# A minibinder against a Tubulinosematidae small GTP-binding domain

The target was a small GTP-binding protein domain from Tubulinosematidae, possibly one part of a larger protein.

Target sequence: MSRICKRFWKRIVNAYKQIFVRRLKVVLLGTECSGKSRLIKRIFEDSYDEEQEQRKHSNRILKYNLNGIEFTIYDVPGGKENIPKWDFFYKKADAVIFTFDSTSDEKNSMEAENQLSALLYRNMWTKRNLLVLGTKNDMQQAKSCRDIILSLNLMDIVDREVSCYSVSAKTKVNLELVIRWLEEQTELQSNK

The site lay around the target's E161–S166 strand, with helices and loops on either side. The binder had 63 residues, so all higher residue numbers belong to the target.

Starting binder: MEVEFTPDVIRIRRDNGTRWSVPYANPEARARAERLWREIRRRYPDNAGGQRFYEMLIDAVSR

This is the structural model for those sequences.
Amino acid sequence: MSRICKRFWKRIVNAYKQIFVRRLKVVLLGTECSGKSRLIKRIFEDSYDEEQEQRKHSNRILKYNLNGIEFTIYDVPGGKENIPKWDFFYKKADAVIFTFDSTSDEKNSMEAENQLSALLYRNMWTKRNLLVLGTKNDMQQAKSCRDIILSLNLMDIVDREVSCYSVSAKTKVNLELVIRWLEEQTELQSNK
Amino acid sequence: MEVEFTPDVIRIRRDNGTRWSVPYANPEARARAERLWREIRRRYPDNAGGQRFYEMLIDAVSR
């Protein structure tokens, strides 16, 4: 088989995929140990592992197929040393999920707000719809959506879609809303 | 301002293009937000004066 025939069929397959296969690129950002890996596993693999909360030092690019959509997930580590990588993957993504540990004390909440507001300021010319996930909502001390919105100053964001869901990877509470949000973002991309 | 009460979340679209989506804390919170929205529409039928009350709707569904 000639290389020219293989290149031609690749172009036809790729054109078909552009027309019929729905895709979304999502960056997951958030504070260190906010539970991003557990959320990804529960949402896309329907599994949960209580031993998963470890520090990560490198980003991951994950591919999933769910509900007829090809998702590319940029899972970027939290922590101050990884913030330079946040801008790179923010610009590559179609939509942004920011995870926040709902059980955070005042100091960690202030740091999360500073990190989120700095991210949006550094990228003010590249607007992405934002979903904030308050994690660990199964715990008694977890903040409500109202308290998360206030703690992170989400009402100051005026130039994009902002959603805030209180979720638990352990109990699956509100994870179906996250899937629906992702499907909606995919539909917005298709209507471009 | 446009407000939609879906089965799971309130959706708010402000005139500046900003959109909000927040889940109801419970059925009573949804009912409270629906009553508040009816009153906002009654008092501010042209939408302009009611725009500042989107924060009250978010608070109502979260309690």
């Amino acid at each position: 088989m000639s290389r020219i025939c293989k290149r031609f069929w690749k172009r036809i397959v790729n054109a078909y995929k552009q027309i019929f296969v729905r895709r979304l690129k999502v960056v997951l950002l958030g504070t260190e140990c906010s539970g991003k890996s557990r959320l990804i596993k529960r949402i896309f693999e329907d599994s949960y592992d209580e031993e998963q909360e470890q520090r990560k030092h490198s980003n991951r690019i994950l591919k999933y197929n769910l509900n007829g959509i090809e998702f590319t997930i940029y899972d970027v580590p939290g922590g101050k040393e990884n913030i330079p990588k946040w801008d790179f993957f923010y610009k590559k993504a179609d939509a942004v999920i920011f995870t926040f540990d709902s059980t955070s004390d005042e100091k960690n909440s202030m740091e999360a707000e500073n990190q989120l507001s700095a991210l949006l300021y550094r990228n003010m010319w590249t607007k992405r719809n934002l979903l904030v996930l308050g994690t660990k909502n199964d715990m008694q001390q977890a903040k409500s959506c109202r308290d998360i919105i206030l703690s992170l100053n989400l009402m100051d964001i005026v130039d994009r879609e902002v959603s805030c869901y209180s979720v638990s990877a352990k109990t699956k509470v509100n994870l179906e809303l996250v899937i629906r949000w992702l499907e909606e973002q995919t539909e917005l991309q298709s209507n471009k | 301002m446009e407000v939609e009460f879906t089965p799971d979340v309130i959706r708010i679209r402000r005139d500046n293009g900003t959109r909000w989506s927040v889940p109801y804390a419970n059925p009573e919170a949804r009912a409270r937000a629906e009553r508040l929205w009816r009153e906002i529409r009654r008092r501010y039928p042209d939408n302009a004066g009611g725009q500042r009350f989107y924060e009250m709707l978010i608070d109502a569904v979260s309690r």

Binding was never measured, and every structure and effect described here was computed. Each variant was compared with the template, meaning the best design up to that point. The first template was the starting binder, which the prediction could not place reliably on the target.

## Strand 3 and the binder's loops

T18K, in strand 3, left predicted binding about the same. The binder had no dependable position with either threonine or lysine, so no contacts could be compared.

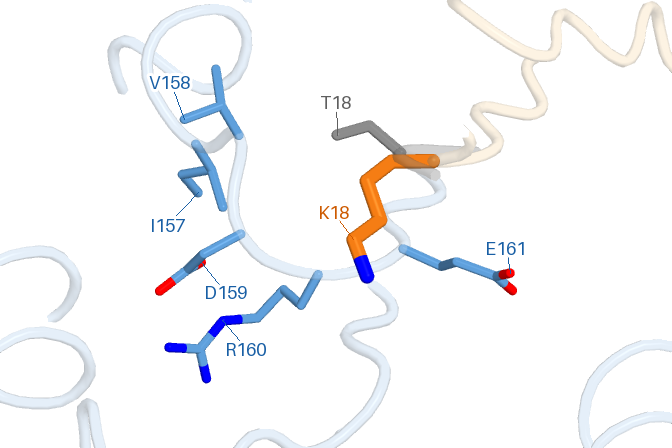
T18K near target residues I157–E161, with the old side chain gray, the new one orange and the target's residues blue. Throughout, dashed lines are the polar contacts of just the one model drawn; the discussion ignores those that don't recur across predictions.

D8E, in a loop, also made little difference to the prediction. It lengthened the side chain while keeping the negative charge, and the binder's placement remained uncertain.

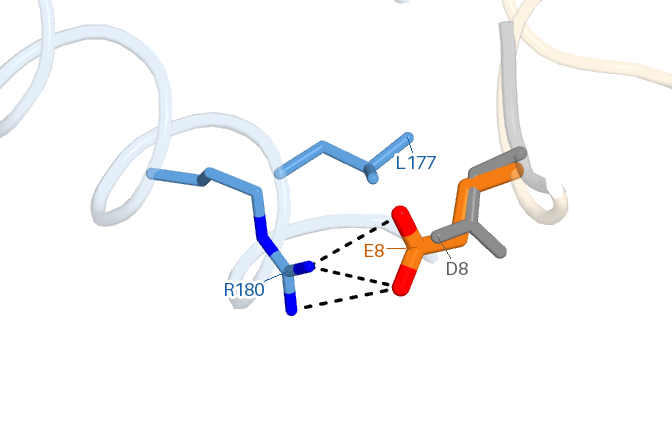
D8E with target residues L177 and R180.

N16Q, another loop change, came out about level. The longer amide found no lasting partner on the target, and the starting binder remained the template.

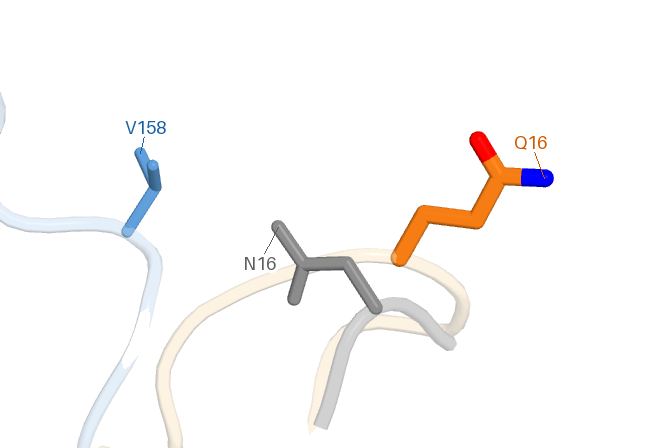
N16Q with target residue V158.

D8L+R19F was predicted to impair binding. It replaced charges in the loop and strand 3 with hydrophobic groups, but neither design docked convincingly, so contacts could not explain the decline.

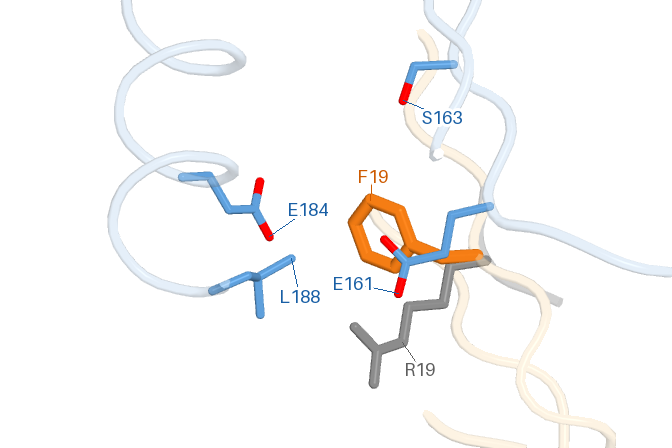
R19F with target residues E161, S163, E184 and L188.

## Helix 2 and strand 3 along the target's C145–R160 stretch

Q51R, in helix 2, was predicted to improve binding. The binder now took up a defined position, with R51 forming a salt bridge to the target's D156. A positive charge opposite that aspartate probably helped settle the orientation. This variant became the template.

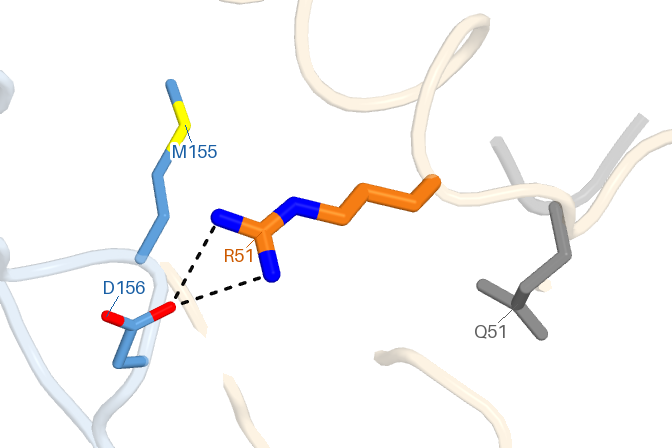
Q51R with target residues M155 and D156, the old binder superimposed on the new pose.

T18I+W20Y, both in strand 3, came out behind in the prediction. T18 had hydrogen-bonded to the target's backbone at I157 and D159, whereas isoleucine merely rested against V158–R160. W20 had nestled among the target's I149, L154, M155 and V162. The smaller tyrosine kept L154 and V162 and hydrogen-bonded to the backbone of L154 and I157, but gave up I149 and M155.

Elsewhere, the binder's V9 reached Y165 and its R14 bonded to the M155 backbone, while its R19 and S21 lost hydrogen bonds to R160 and Y165, respectively. Either change could have caused the decline.

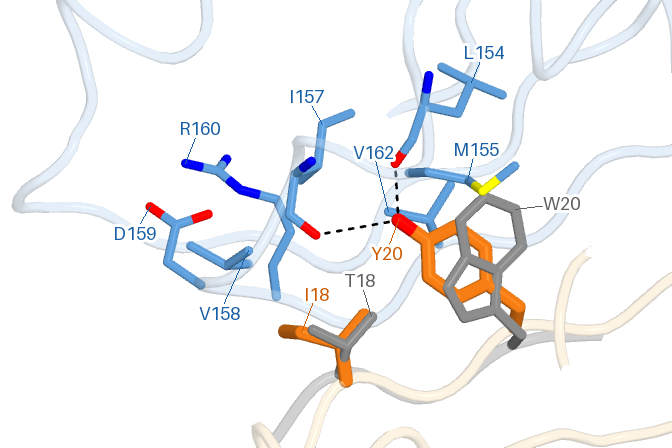
T18I+W20Y with target residues L154, M155, I157–R160 and V162.

S62K, in helix 2, was predicted to bind far worse. Serine had sat against the target's R146, and with lysine the binder lost its defined position. A long, positive side chain was probably a poor neighbour for that arginine.

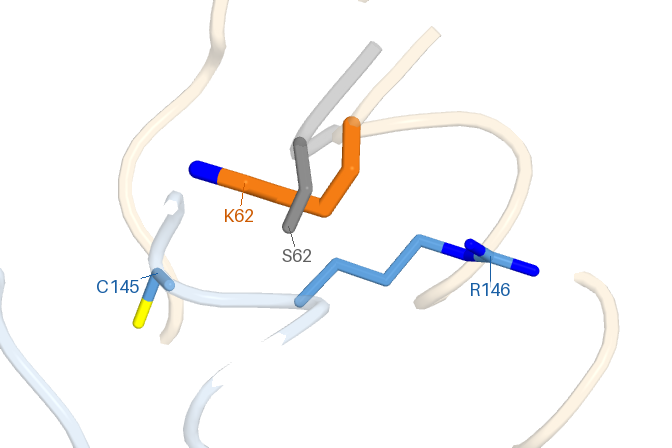
S62K with target residues C145 and R146.

With I58R, in the same helix, the modelled interaction got weaker. Isoleucine had lain against the target's M155, and arginine left the docking uncertain. A charged group may have been a poor substitute in this hydrophobic contact.

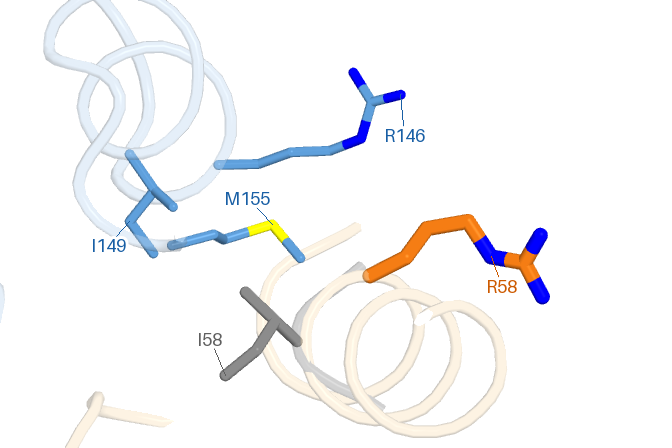
I58R with target residues R146, I149 and M155.

T18I alone was predicted to diminish binding. Threonine's hydrogen bonds to the target's I157 and D159 backbone again gave way to simple packing, here on V158 and D159, and the binder's R19 again lost its backbone bond to R160. The hydroxyl, which isoleucine lacks, seemed to help hold this end of the strand. This change was harmful without W20Y, whose own effect remained unknown.

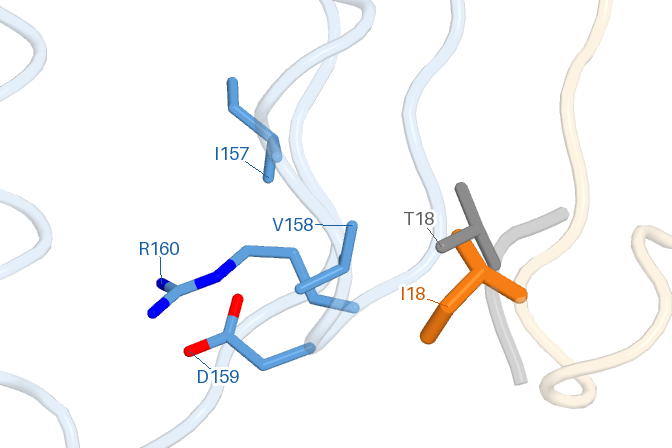
T18I with target residues I157–R160.

I58Y came out behind in the prediction. Tyrosine touched the target's M155 just as isoleucine had, so the contacts offered no clear reason. Together with I58R, it suggested that this position preferred a compact, nonpolar side chain.

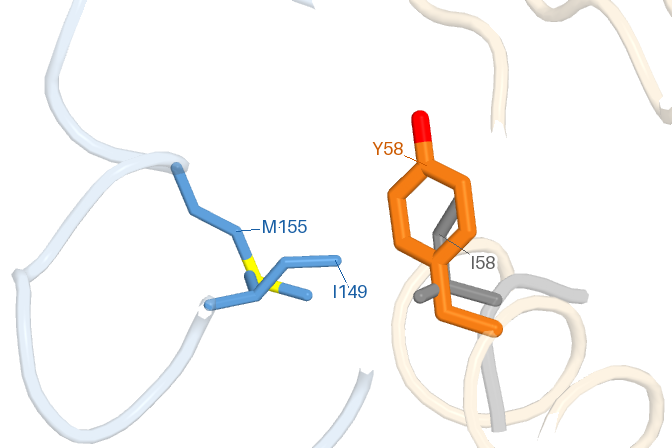
I58Y with target residues I149 and M155.

S62W was predicted to impair binding severely. Serine's contact with the target's R146 was replaced by a binder with no reliable placement. Since uncharged tryptophan fared as poorly as lysine, limited room seemed a likelier common cause than charge.

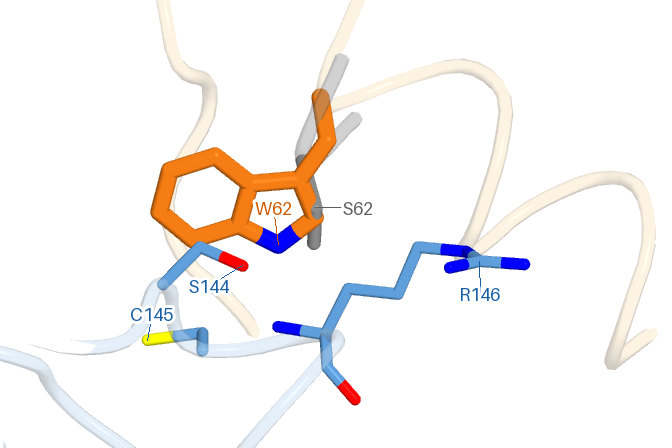
S62W with target residues S144, C145 and R146.

## The target's E161–S166 strand and the binder residues around it

P23W, in strand 3, was predicted to bind worse. Proline had touched the target's C145, Y165 and L177. Tryptophan kept C145 and Y165 but traded L177 for S166 and N174, while the binder's V22 shifted from C145 to I149. The large ring may have nudged the strand out of its preferred position.

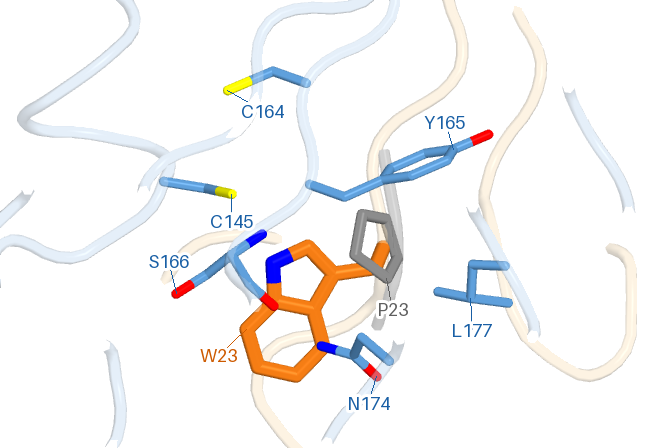
P23W with target residues C145, C164–S166, N174 and L177.

S21V, in the same strand, weakened the modelled interaction. Serine had paired backbone to backbone with the target's C164 and hydrogen-bonded to Y165. Valine kept the C164 pairing and added one with V162, but the Y165 bond disappeared, as did the contact of the binder's V22 with C145. The extra pairing apparently did not make up for these losses.

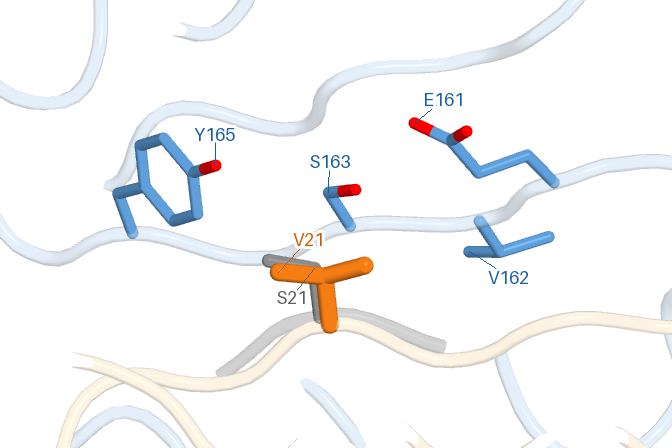
S21V with target residues E161–S163 and Y165.

V22F+S62D was predicted to diminish binding. In strand 3, phenylalanine exchanged valine's contact with the target's C145 for I149 and C164. In helix 2, aspartate stayed against R146 and added a hydrogen bond to S144, though no salt bridge formed. These contacts did not explain the decline, and neither change was tested alone.

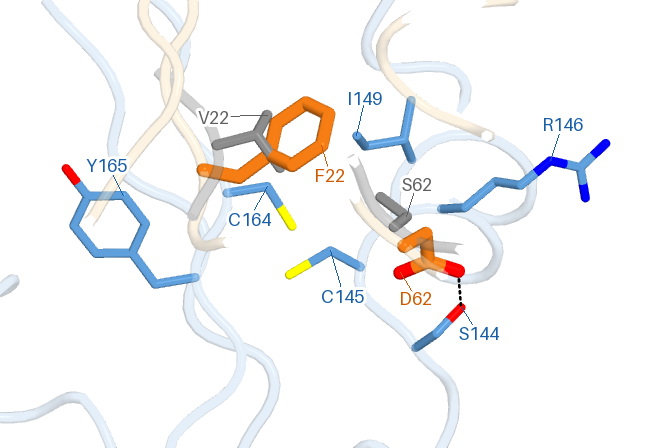
V22F+S62D with target residues S144–R146, I149, C164 and Y165.

P23S came out ahead in the prediction. Serine gave up proline's contacts with the target's C145 and L177 but stayed against Y165, paired with the C164 backbone and hydrogen-bonded to the S166 backbone. The binder's V9 also came to rest on Y165. Proline has no backbone NH to donate, so a small residue with both an NH and a hydroxyl plausibly let the strand pairing extend. The template now carried Q51R+P23S.

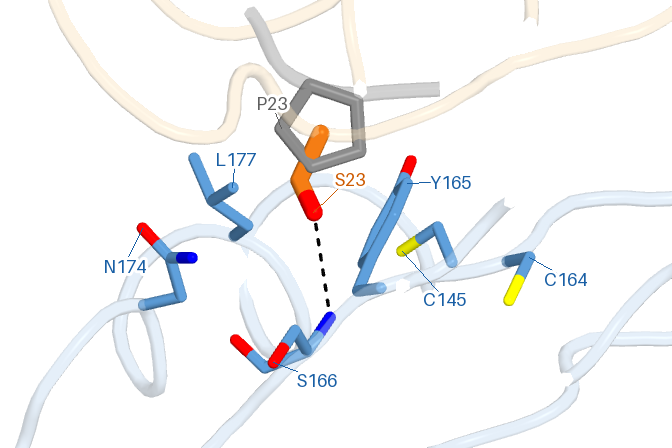
P23S with target residues C145, C164–S166, N174 and L177.

E4T, in strand 1, left predicted binding essentially unchanged. Neither side chain held a persistent contact with the target. A salt bridge appeared between the binder's R19 and the target's E161, but the change was not carried forward.

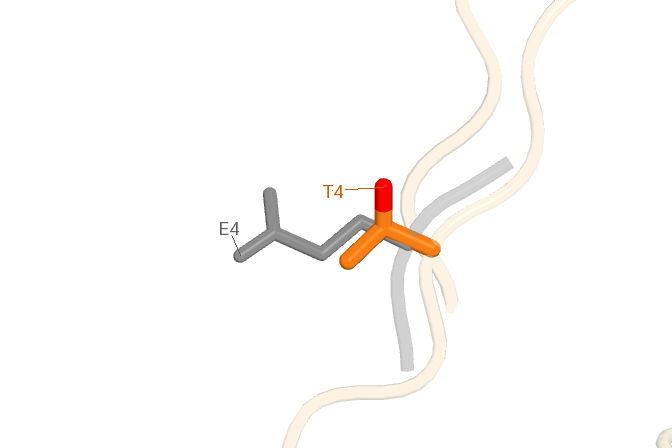
E4T, with no target residue close enough to be drawn.

S23L was predicted to bind much worse. Leucine lay against the target's Y165, N174 and L177, but serine's hydrogen bonds to C164 and S166 were gone. The binder's V22 also let go of C145, and its S62 lost a hydrogen bond to the R146 backbone. Leucine and tryptophan both have a backbone NH, yet neither paired with C164, which suggested that bulk here kept the strands from closing up.

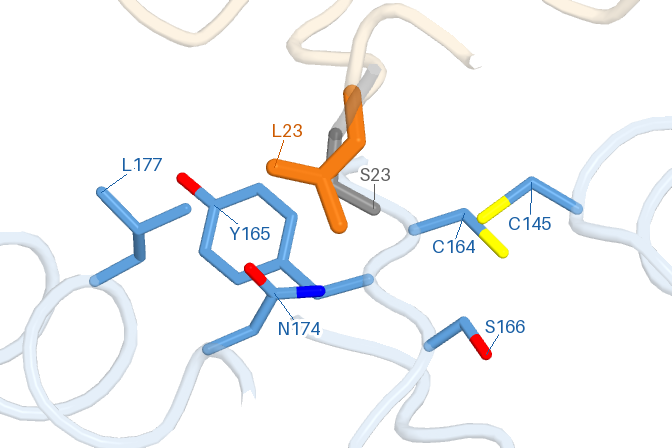
S23L with target residues C145, C164–S166, N174 and L177.

## The binder's helices and the target's M155

R41K+Y54F was predicted to boost binding greatly. Position 41, in helix 1, had no lasting target contact as either arginine or lysine. In helix 2, Y54 had only grazed the target's M155, whereas phenylalanine settled against it. The binder's R51 also gained contact with M155, and its R19 lost contact with E161. Removing the hydroxyl may have let the ring sit more snugly on the methionine, although the two changes were not separated. Both were kept.

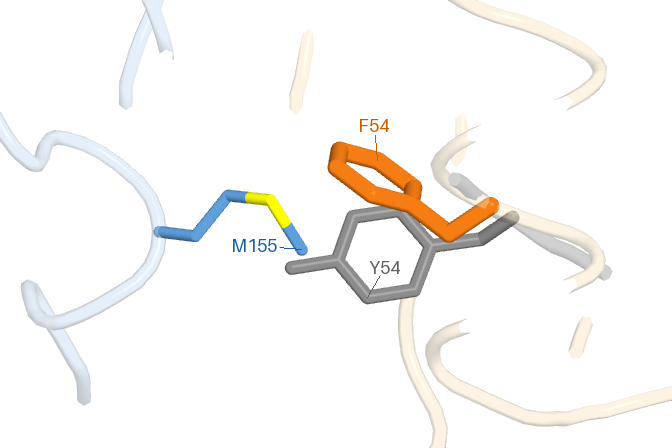
Y54F with target residue M155.

## The assembled interface

The best design overall carried P23S+R41K+Q51R+Y54F. It came out far ahead of the starting binder in the prediction, and its interface was modelled with confidence.

Final binder: MEVEFTPDVIRIRRDNGTRWSVSYANPEARARAERLWREIKRRYPDNAGGRRFFEMLIDAVSR

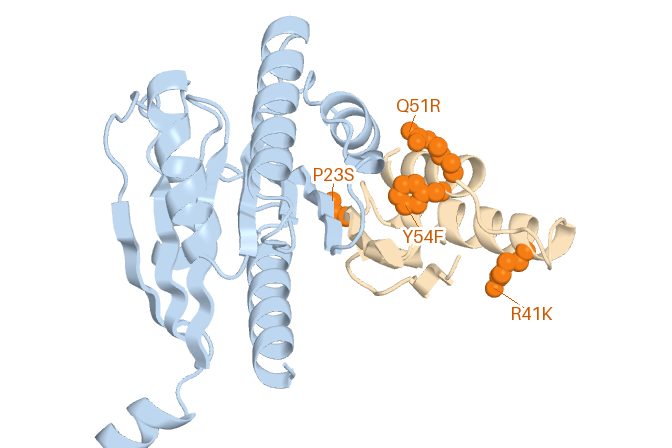
The final complex, with the target pale blue, the binder pale orange and side chains that differ from the start shown as orange spheres.

## What the predictions favor at this site

The predictions favored a binder strand running along the target's V162–S166, held by backbone hydrogen bonds from binder positions 19, 21 and 23. Small hydroxyl-bearing side chains suited this strand, with S21 bonding to the target's S163 and Y165, and S23 to the S166 backbone. Threonine also did better than isoleucine at binder position 18, although it held no steady contact in the final model.

Hydrophobic packing came from the binder's W20, set among I149, L154, M155 and V162, with V22 on C145 and V9 on Y165. Helix 2 covered the target's M155 with F54, R51 and E55. Arginine was favored over glutamine at position 51, though its salt bridge to D156 was absent from the final model.

The binder's I58, D59 and S62 surrounded the target's R146, calling for a compact hydrophobe, an acid and a small polar residue, respectively. Salt bridges joined D59 to R146, the binder's D8 to R180 and its R11 to E184. The binder's R63 remained close to R146, a possible source of repulsion that went untested.

The predictions argued against bulky side chains at binder positions 23 and 62, arginine or tyrosine at 58, and trading the hydroxyl at 18 or 21 for a branched hydrophobic group.